Engineer: This site on UPF0102 protein MnTg02_00468 mixes exposed hydrophobic side chains with an open strand edge and nearby charges. How does a binder cover the greasy surface while satisfying the polar groups?

The target sequence is: MTDRIKARKARRQRSYRKGRWAEQIAAAFLMAKGYRILNRRFRCPVGEVDLIAVRGRRLAFVEVKVRPTLDAALWAVTPRQQDRISRAAAYWLQSRPLEGDQDIGLDVIALAPWRWPRHVTNAFLA

The starting minibinder is: HKSVFQKLEDAFDAAVAARPGKVVGRPRIVARRDPETGDTNFALTITFEDADGIRDEEVVVVTRRPPPR

Co-folded model of the target and the binder:
């Protein structure tokens, strides 16, 4: 039983890899919350981030994770991914003018079947 | 060779250790462009609570400079 559960969990995690529609769901969820999407699948020499979005003075750099449960999705962001997202965020900010002060968010959107998306703000800092 | 956000994490830990009160909520990272230099500066805004009440402190500024090219 334990081995079959672990194997099934691992297989489900692979089958929930991000595709275009997972990103589209996350983007739509952000837009419903009042965010405007600035970039999708941003890549640079030092990292990458799934979505960059702004609402008022809050600028969010968002990683989207799809897993069988919301808890599994939240735990799926590794330290290496956190570092790559953080470096990509700093890179993106370097190349853009800022209008006044901007609150920077390093966020996760967790997706799981039959559950509403969960947006965790500031998931990578302390 | 630490990233800006690794430096901010270290600065958060140092700020909490050096100041009275407990942290309330999550710290906010604020980015701003220095209009004279064009550099992007990063600061933490941390909310502390102690016997005297609640206060926000801006406790660190880290300057991001582009790599030479």
């Amino acid at each position: 039983m334990t081995d079959r559960i672990k194997a099934r969990k691992a297989r489900r995690q692979r089958s929930y890899r991000k595709g275009r529609w997972a990103e589209q769901i996350a983007a739509a969820f952000l837009m419903a919350k009042g965010y405007r999407i600035l970039n999708r699948r941003f890549r640079c020499p030092v990292g990458e981030v799934d979505l960059i979005a702004v609402r008022g003075r809050r600028l969010a750099f968002v990683e989207v994770k799809v897993r069988p449960t919301l808890d599994a999705a939240l735990w799926a962001v590794t330290p290496r991914q956190q570092d790559r997202i953080s470096r990509a965020a700093a890179y993106w900010l370097q190349s853009r003018p800022l209008e006044g002060d901007q609150d920077i968010g390093l966020d996760v959107i967790a997706l799981a079947p039959w559950r509403w998306p969960r947006h965790v703000t500031n998931a990578f800092l302390a | 060779h630490k990233s800006v956000f690794q430096k901010l994490e270290d600065a958060f830990d140092a700020a909490v250790a050096a100041r009275p009160g407990k942290v309330v909520g999550r710290p906010r990272i604020v980015a701003r462009r220095d209009p004279e230099t064009g550099d992007t500066n990063f600061a933490l805004t941390i909310t502390f609570e102690d016997a005297d009440g609640i206060r926000d402190e801006e406790v660190v500024v880290v300057t991001r400079r582009p790599p030479p090219r």

Analyst: The structures are modeled, so every effect on binding is a prediction, not a measurement. The binder runs to residue 69; all higher numbers belong to the target. Initially, Phe5 on the binder's helix nestles among target Ser86, Ala89, Ala90, Ile104 and Leu106. On its first strand, Ile29 and Ala31 pair backbones with target Ile104 and Gln102, while Arg32 forms a salt bridge with Asp101.

Engineer: What does Glu9Lys/Val30Thr do?

Analyst: It is predicted to strengthen binding greatly and becomes the incumbent, the design that subsequent changes build on. Lys9 rests against target Leu125, which glutamate only grazed. Thr30 keeps valine's contact with Asp101 and adds a hydrogen bond to Asp103. A hydroxyl plausibly suits that acidic patch, though either change could drive the gain.

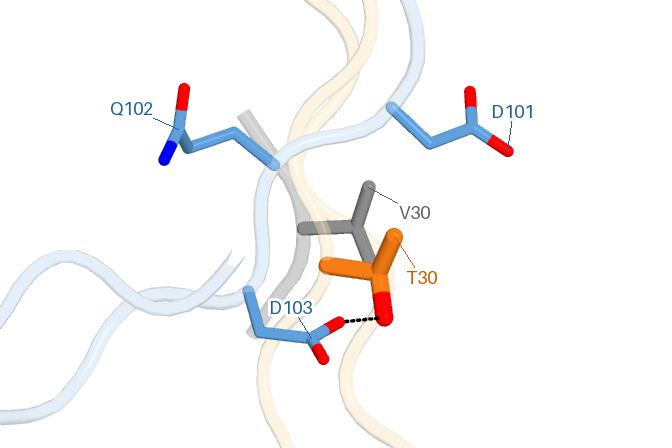
Val30Thr is shown with target Asp101, Gln102 and Asp103, the old side chain gray, the new orange and the target blue. These views use one predicted model apiece and draw its polar contacts as dashes; the discussion ignores those that don't recur across predictions.

Engineer: And Lys9Arg/Ala31Ile/Phe42Ile?

Analyst: Predicted binding is much weaker. The incumbent's residues touch target Leu125, Ile104 and Leu93, respectively, but the mutant cannot be placed reliably, so there are no new contacts to explain the loss.

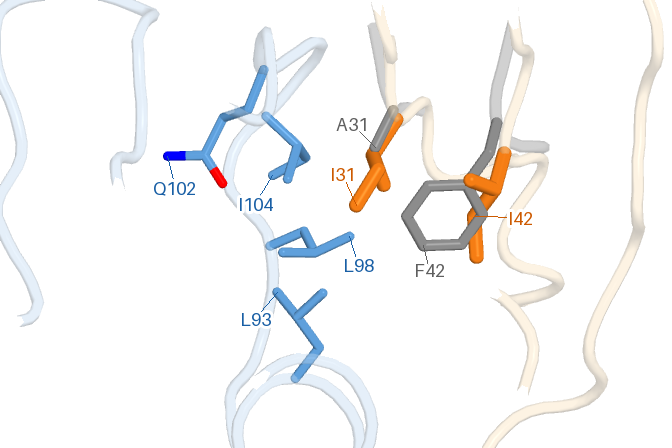
Ala31Ile/Phe42Ile is shown with target Leu93, Leu98, Gln102 and Ile104.

Engineer: How does Phe12Tyr/Thr30Ser/Phe42Tyr fare?

Analyst: It is a poorer predicted binder. Both tyrosines keep the phenylalanines' contacts, but Ser30 loses threonine's hold on target Asp101 and Asp103. Threonine's methyl group may help position its hydroxyl, although that change is not isolated.

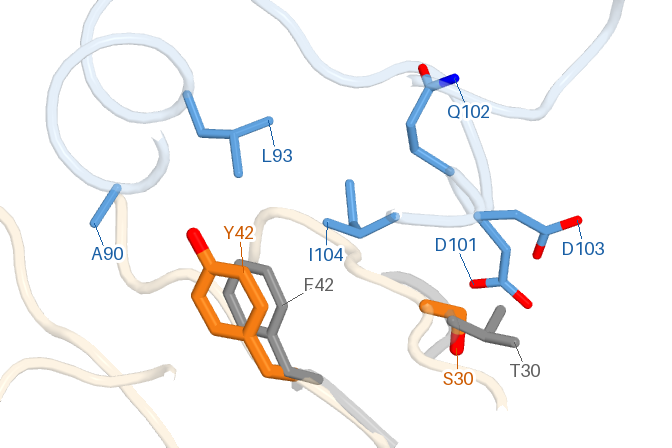
Thr30Ser/Phe42Tyr appears with target Leu93, Asp101 and Asp103.

Engineer: What about Ile29Leu/Thr30Tyr/Arg33Ser, all on the first strand?

Analyst: That is a large predicted loss. Leu29 preserves the backbone pairing, and Ser33 gains a hydrogen bond to target Leu98's backbone. Tyr30 lies against Asp103 without threonine's hydrogen bond, and the binder's N-terminus loses contact with Arg87, suggesting a shifted fit.

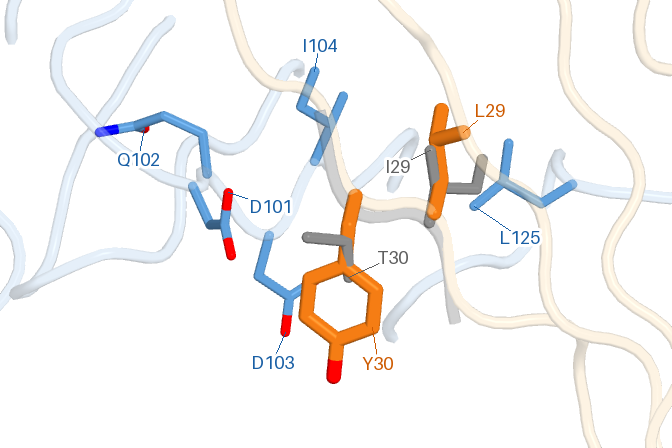
Ile29Leu/Thr30Tyr appears with target Asp103, Ile104 and Leu125.

Engineer: And Ala31Leu/Arg33Gln/Arg64Gln?

Analyst: It is predicted to impair binding severely. Leu31 reaches target Leu93 and Leu98, beyond alanine's range, and Gln33 bonds to Leu98's backbone. However, Gln64 lacks arginine's hydrogen bond to Ala90's backbone, and binder Phe12 leaves Leu125. The added contacts apparently do not compensate.

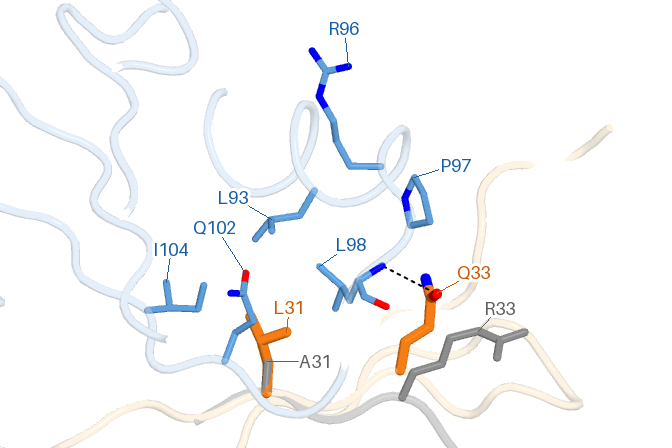
Ala31Leu/Arg33Gln is drawn with target Leu93, Leu98 and Ile104.

Engineer: What happens with Lys9Phe/Arg26Leu/Phe42Val?

Analyst: Predicted binding is weaker. Phe9 adds contacts with target Leu106 and Phe124, and position 26 remains peripheral. On the second strand, Val42 seems too short to cover Leu93 as phenylalanine did. Binder Thr30 also loses its hydrogen bond.

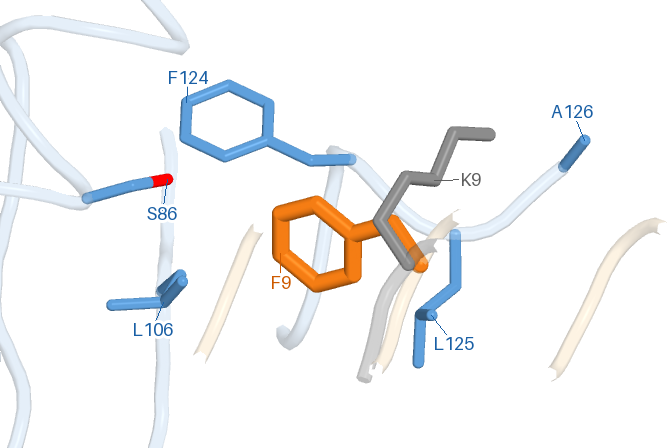
Lys9Phe is drawn with target Leu106, Phe124 and Leu125.

Engineer: And Pro68Ala, in the tail?

Analyst: Predicted binding is essentially unchanged, so the incumbent stays. Neither residue makes lasting contact with the target.

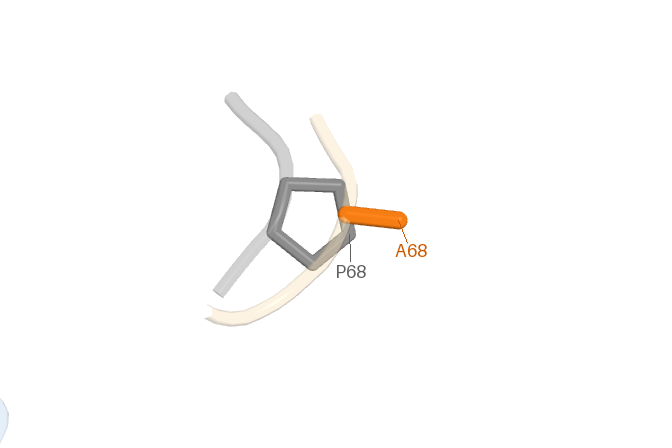
Pro68Ala is shown with no target residue nearby.

Engineer: What does Phe12Tyr/Asp13Arg/Pro27Lys do?

Analyst: It is predicted to improve binding and becomes the incumbent. Tyr12 keeps the ring against target Leu125 and Ala126, while Arg13 just reaches Ala126. Lys27 retains proline's contact with Leu125 and adds a hydrogen bond to its backbone. Elsewhere, Lys9 bonds to target Gln82, Arg33 bonds to Leu93's backbone, and an Arg28 salt bridge replaces Thr30's hydrogen bond to Asp103. The gain may reflect this whole polar network.

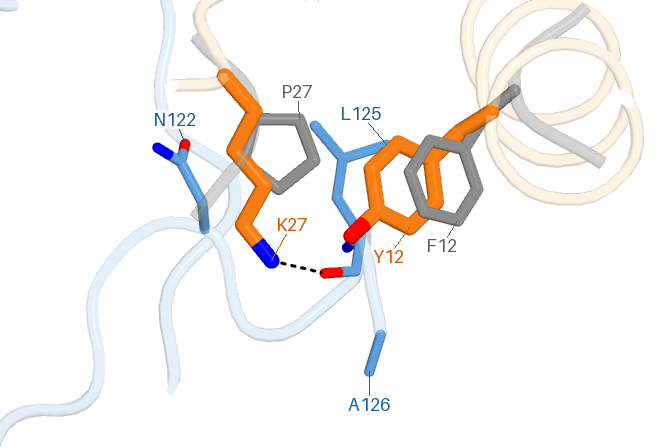
Phe12Tyr/Pro27Lys appears with target Asn122, Leu125 and Ala126.

Engineer: How about Ile54Gly, on the third strand?

Analyst: It is a predicted loss. Neither residue engages the target, but binder Arg33 loses its bond to Leu93. Glycine's flexibility may loosen the supporting sheet.

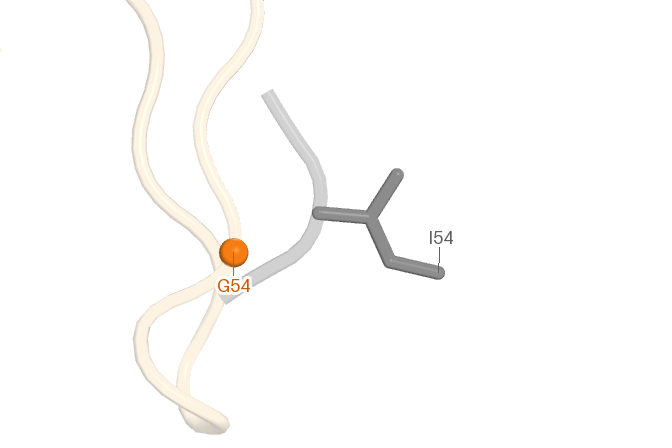
Ile54Gly is shown with no target residue nearby.

Engineer: And the loop changes Lys2Arg/Ser3Thr/Arg65Lys?

Analyst: They make a much poorer predicted binder. Thr3 still meets target Arg87, Arg2 loses a glancing contact with it, and position 65 stays unengaged. Binder Arg33 lets go of Leu93, Arg96 and Leu98, for reasons the local contacts do not reveal.

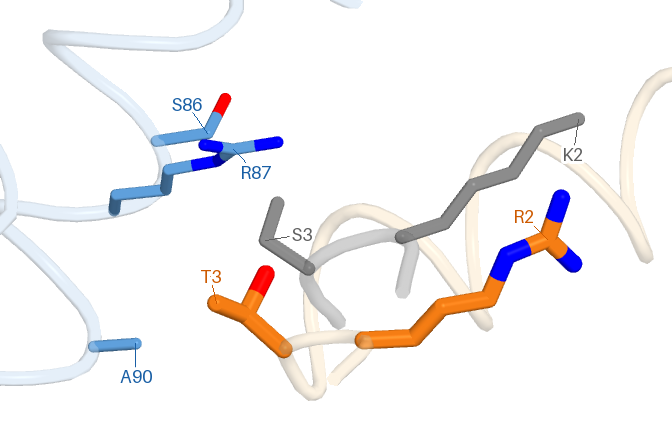
Lys2Arg/Ser3Thr appears with target Ser86, Arg87 and Ala90.

Engineer: What about Tyr12Phe/Ile54Arg?

Analyst: It is predicted to weaken binding sharply. Phe12 keeps target Ala126 but loses Leu125, Arg54 stays off the interface, and binder Arg33 again loses its contacts. Either the missing hydroxyl or an altered sheet could be responsible.

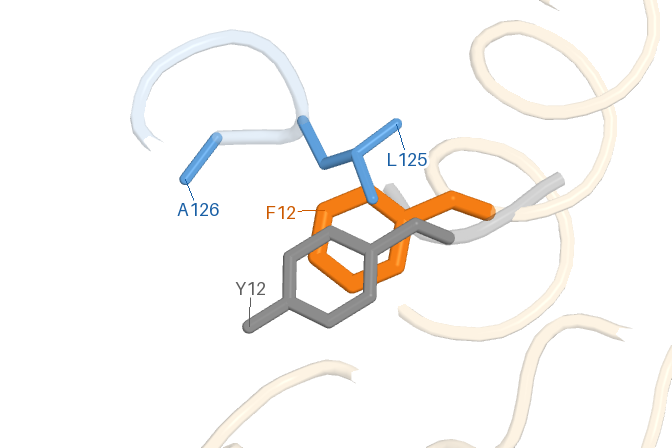
Tyr12Phe is drawn with target Leu125 and Ala126.

Engineer: And Glu49Val, on the second strand?

Analyst: This is a predicted gain, and the mutant becomes the incumbent. Neither residue has a persistent target contact, so the interface does not explain it. Valine favors strands and may steady the binder's fold.

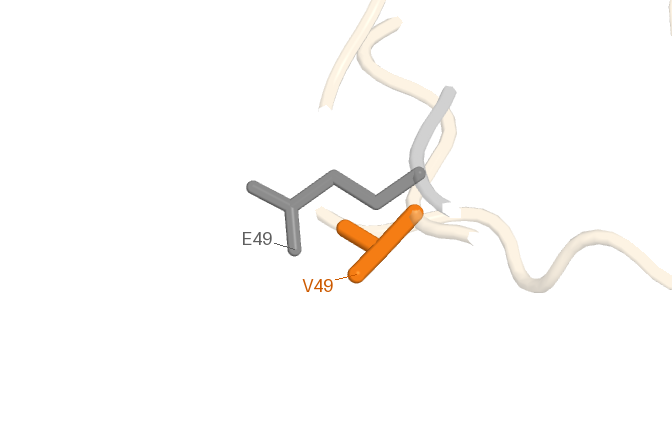
Glu49Val is shown with no target residue nearby.

Engineer: How does Gly25Ser/Thr63Ala/Pro66Glu compare?

Analyst: Predicted binding is weaker. None of these positions holds the target before or after. Despite some new packing elsewhere, binder Arg33 loses its bonds to the target backbone and Arg64 leaves Ala90, suggesting an indirect effect.

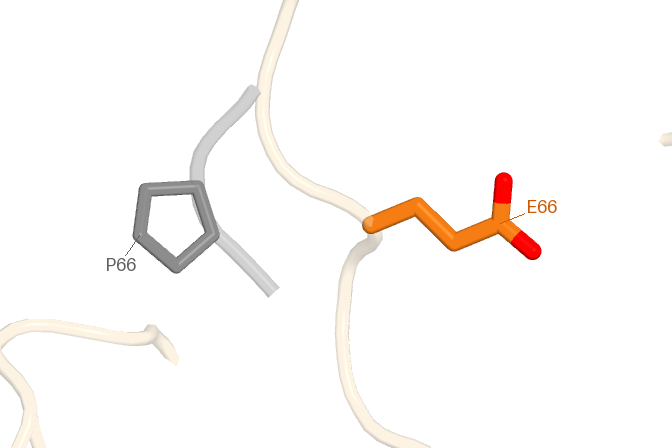
Pro66Glu is shown with the old binder overlaid on the new pose and no target residue nearby.

Engineer: And Arg55Asp/Asp56Asn/Pro66Glu?

Analyst: It is predicted to impair binding. These third-strand and tail positions also stay off the interface, yet binder Pro67 loses target Gln94, and Arg33 loses Leu93 and Leu98. No single change can be blamed.

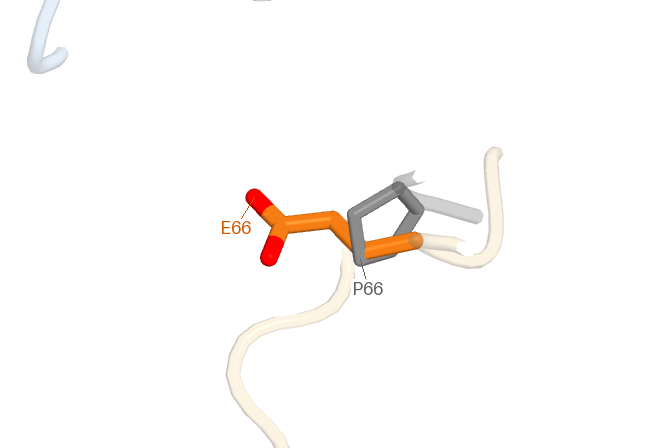
Pro66Glu appears with no target residue in range.

Engineer: What does Ser3Lys do?

Analyst: It brings a large predicted loss. Like serine, lysine touches target Arg87, but it puts two positive charges together. Repulsion could explain why binder His1 loses its backbone hydrogen bond to Arg87 and Phe5 slips off Leu93.

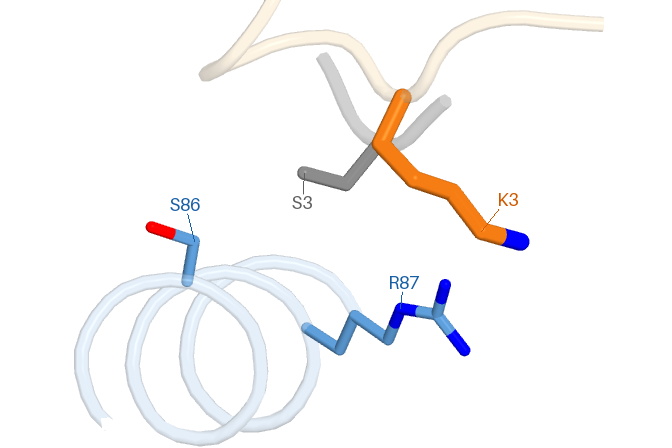
Ser3Lys is drawn with target Ser86 and Arg87.

Engineer: And Thr63Ala by itself?

Analyst: That mutant is a poorer predicted binder. Neither residue holds the target, but binder Arg33 loses Leu98 and Pro67 loses Gln94. Threonine's branched side chain may support the third strand better.

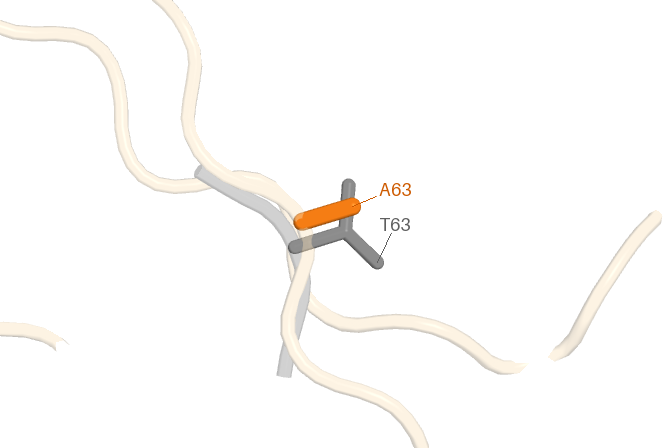
Thr63Ala is shown with no target residue nearby.

Engineer: What about Ala15Leu/Asp56Asn/Pro66Glu?

Analyst: Predicted binding is far weaker. The changed positions remain outside the interface, while binder Lys27 and Arg33 lose hydrogen bonds to the backbone of target Leu125, Leu93 and Arg96. The contacts do not show how the effect spreads.

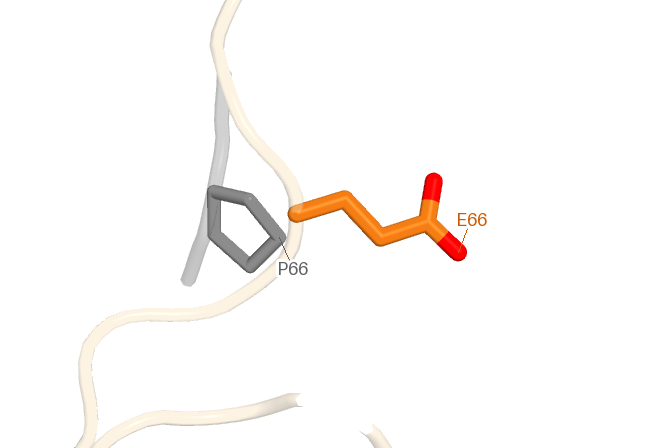
Pro66Glu is drawn without any neighboring target residue.

Engineer: And Lys9Met/Tyr12Phe/Lys27Pro?

Analyst: It is predicted to weaken binding greatly. Met9 trades the hydrogen bond to target Gln82 for contact with Phe124. Phe12 and Pro27 keep their packing, but proline cannot donate lysine's bond to Leu125's backbone, and binder Arg13 loses its bond to Ala126. Hydrophobic contact seems a poor substitute for these polar links.

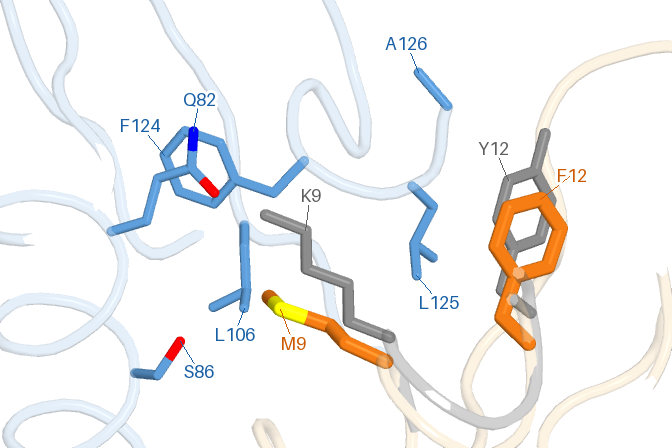
Lys9Met/Tyr12Phe appears with target Gln82, Phe124, Leu125 and Ala126.

Engineer: Which design is best overall?

Analyst: The incumbent carrying Glu9Lys/Phe12Tyr/Asp13Arg/Pro27Lys/Val30Thr/Glu49Val is a far better predicted binder than the start, with a confidently modeled interface.

Its sequence is: HKSVFQKLKDAYRAAVAARPGKVVGRKRITARRDPETGDTNFALTITFVDADGIRDEEVVVVTRRPPPR

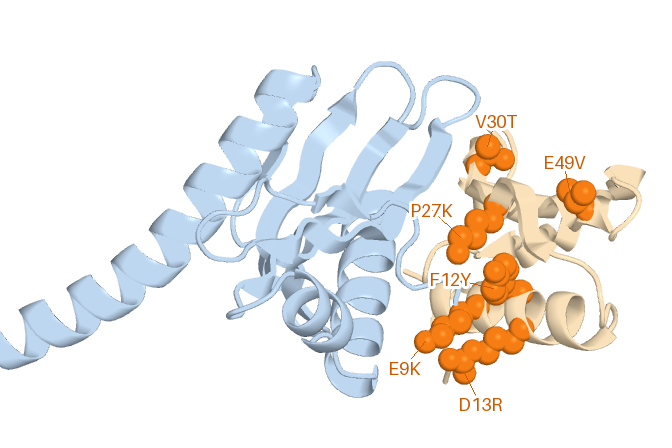
The final complex shows the target in pale blue and the binder in pale orange, with side chains that differ from the start as orange spheres.

Engineer: So what does this target want from a binder?

Analyst: The predictions favor a hydrophobic center beside a paired strand. Aromatic Phe5 and Phe42 cover the patch around target Leu93, while Ile29 and small Ala31 pair with Ile104 and Gln102. Tyr12 lays a ring against Leu125 and Ala126.

Around that center, they favor long, basic hydrogen-bond donors: Lys9 for target Gln82, Arg64 for Gln94, and Arg13, Lys27 and Arg33 for exposed target backbone. Arg28 and Arg32 meet acidic Asp103 and Asp101, with compact Thr30 between them. These preferences rest on contacts and combined changes, so individual credit is uncertain.

Single changes give the clearest guidance: the predictions favor branched residues at binder strand positions 49, 54 and 63, even away from the interface, and disfavor a positive side chain at position 3, beside target Arg87.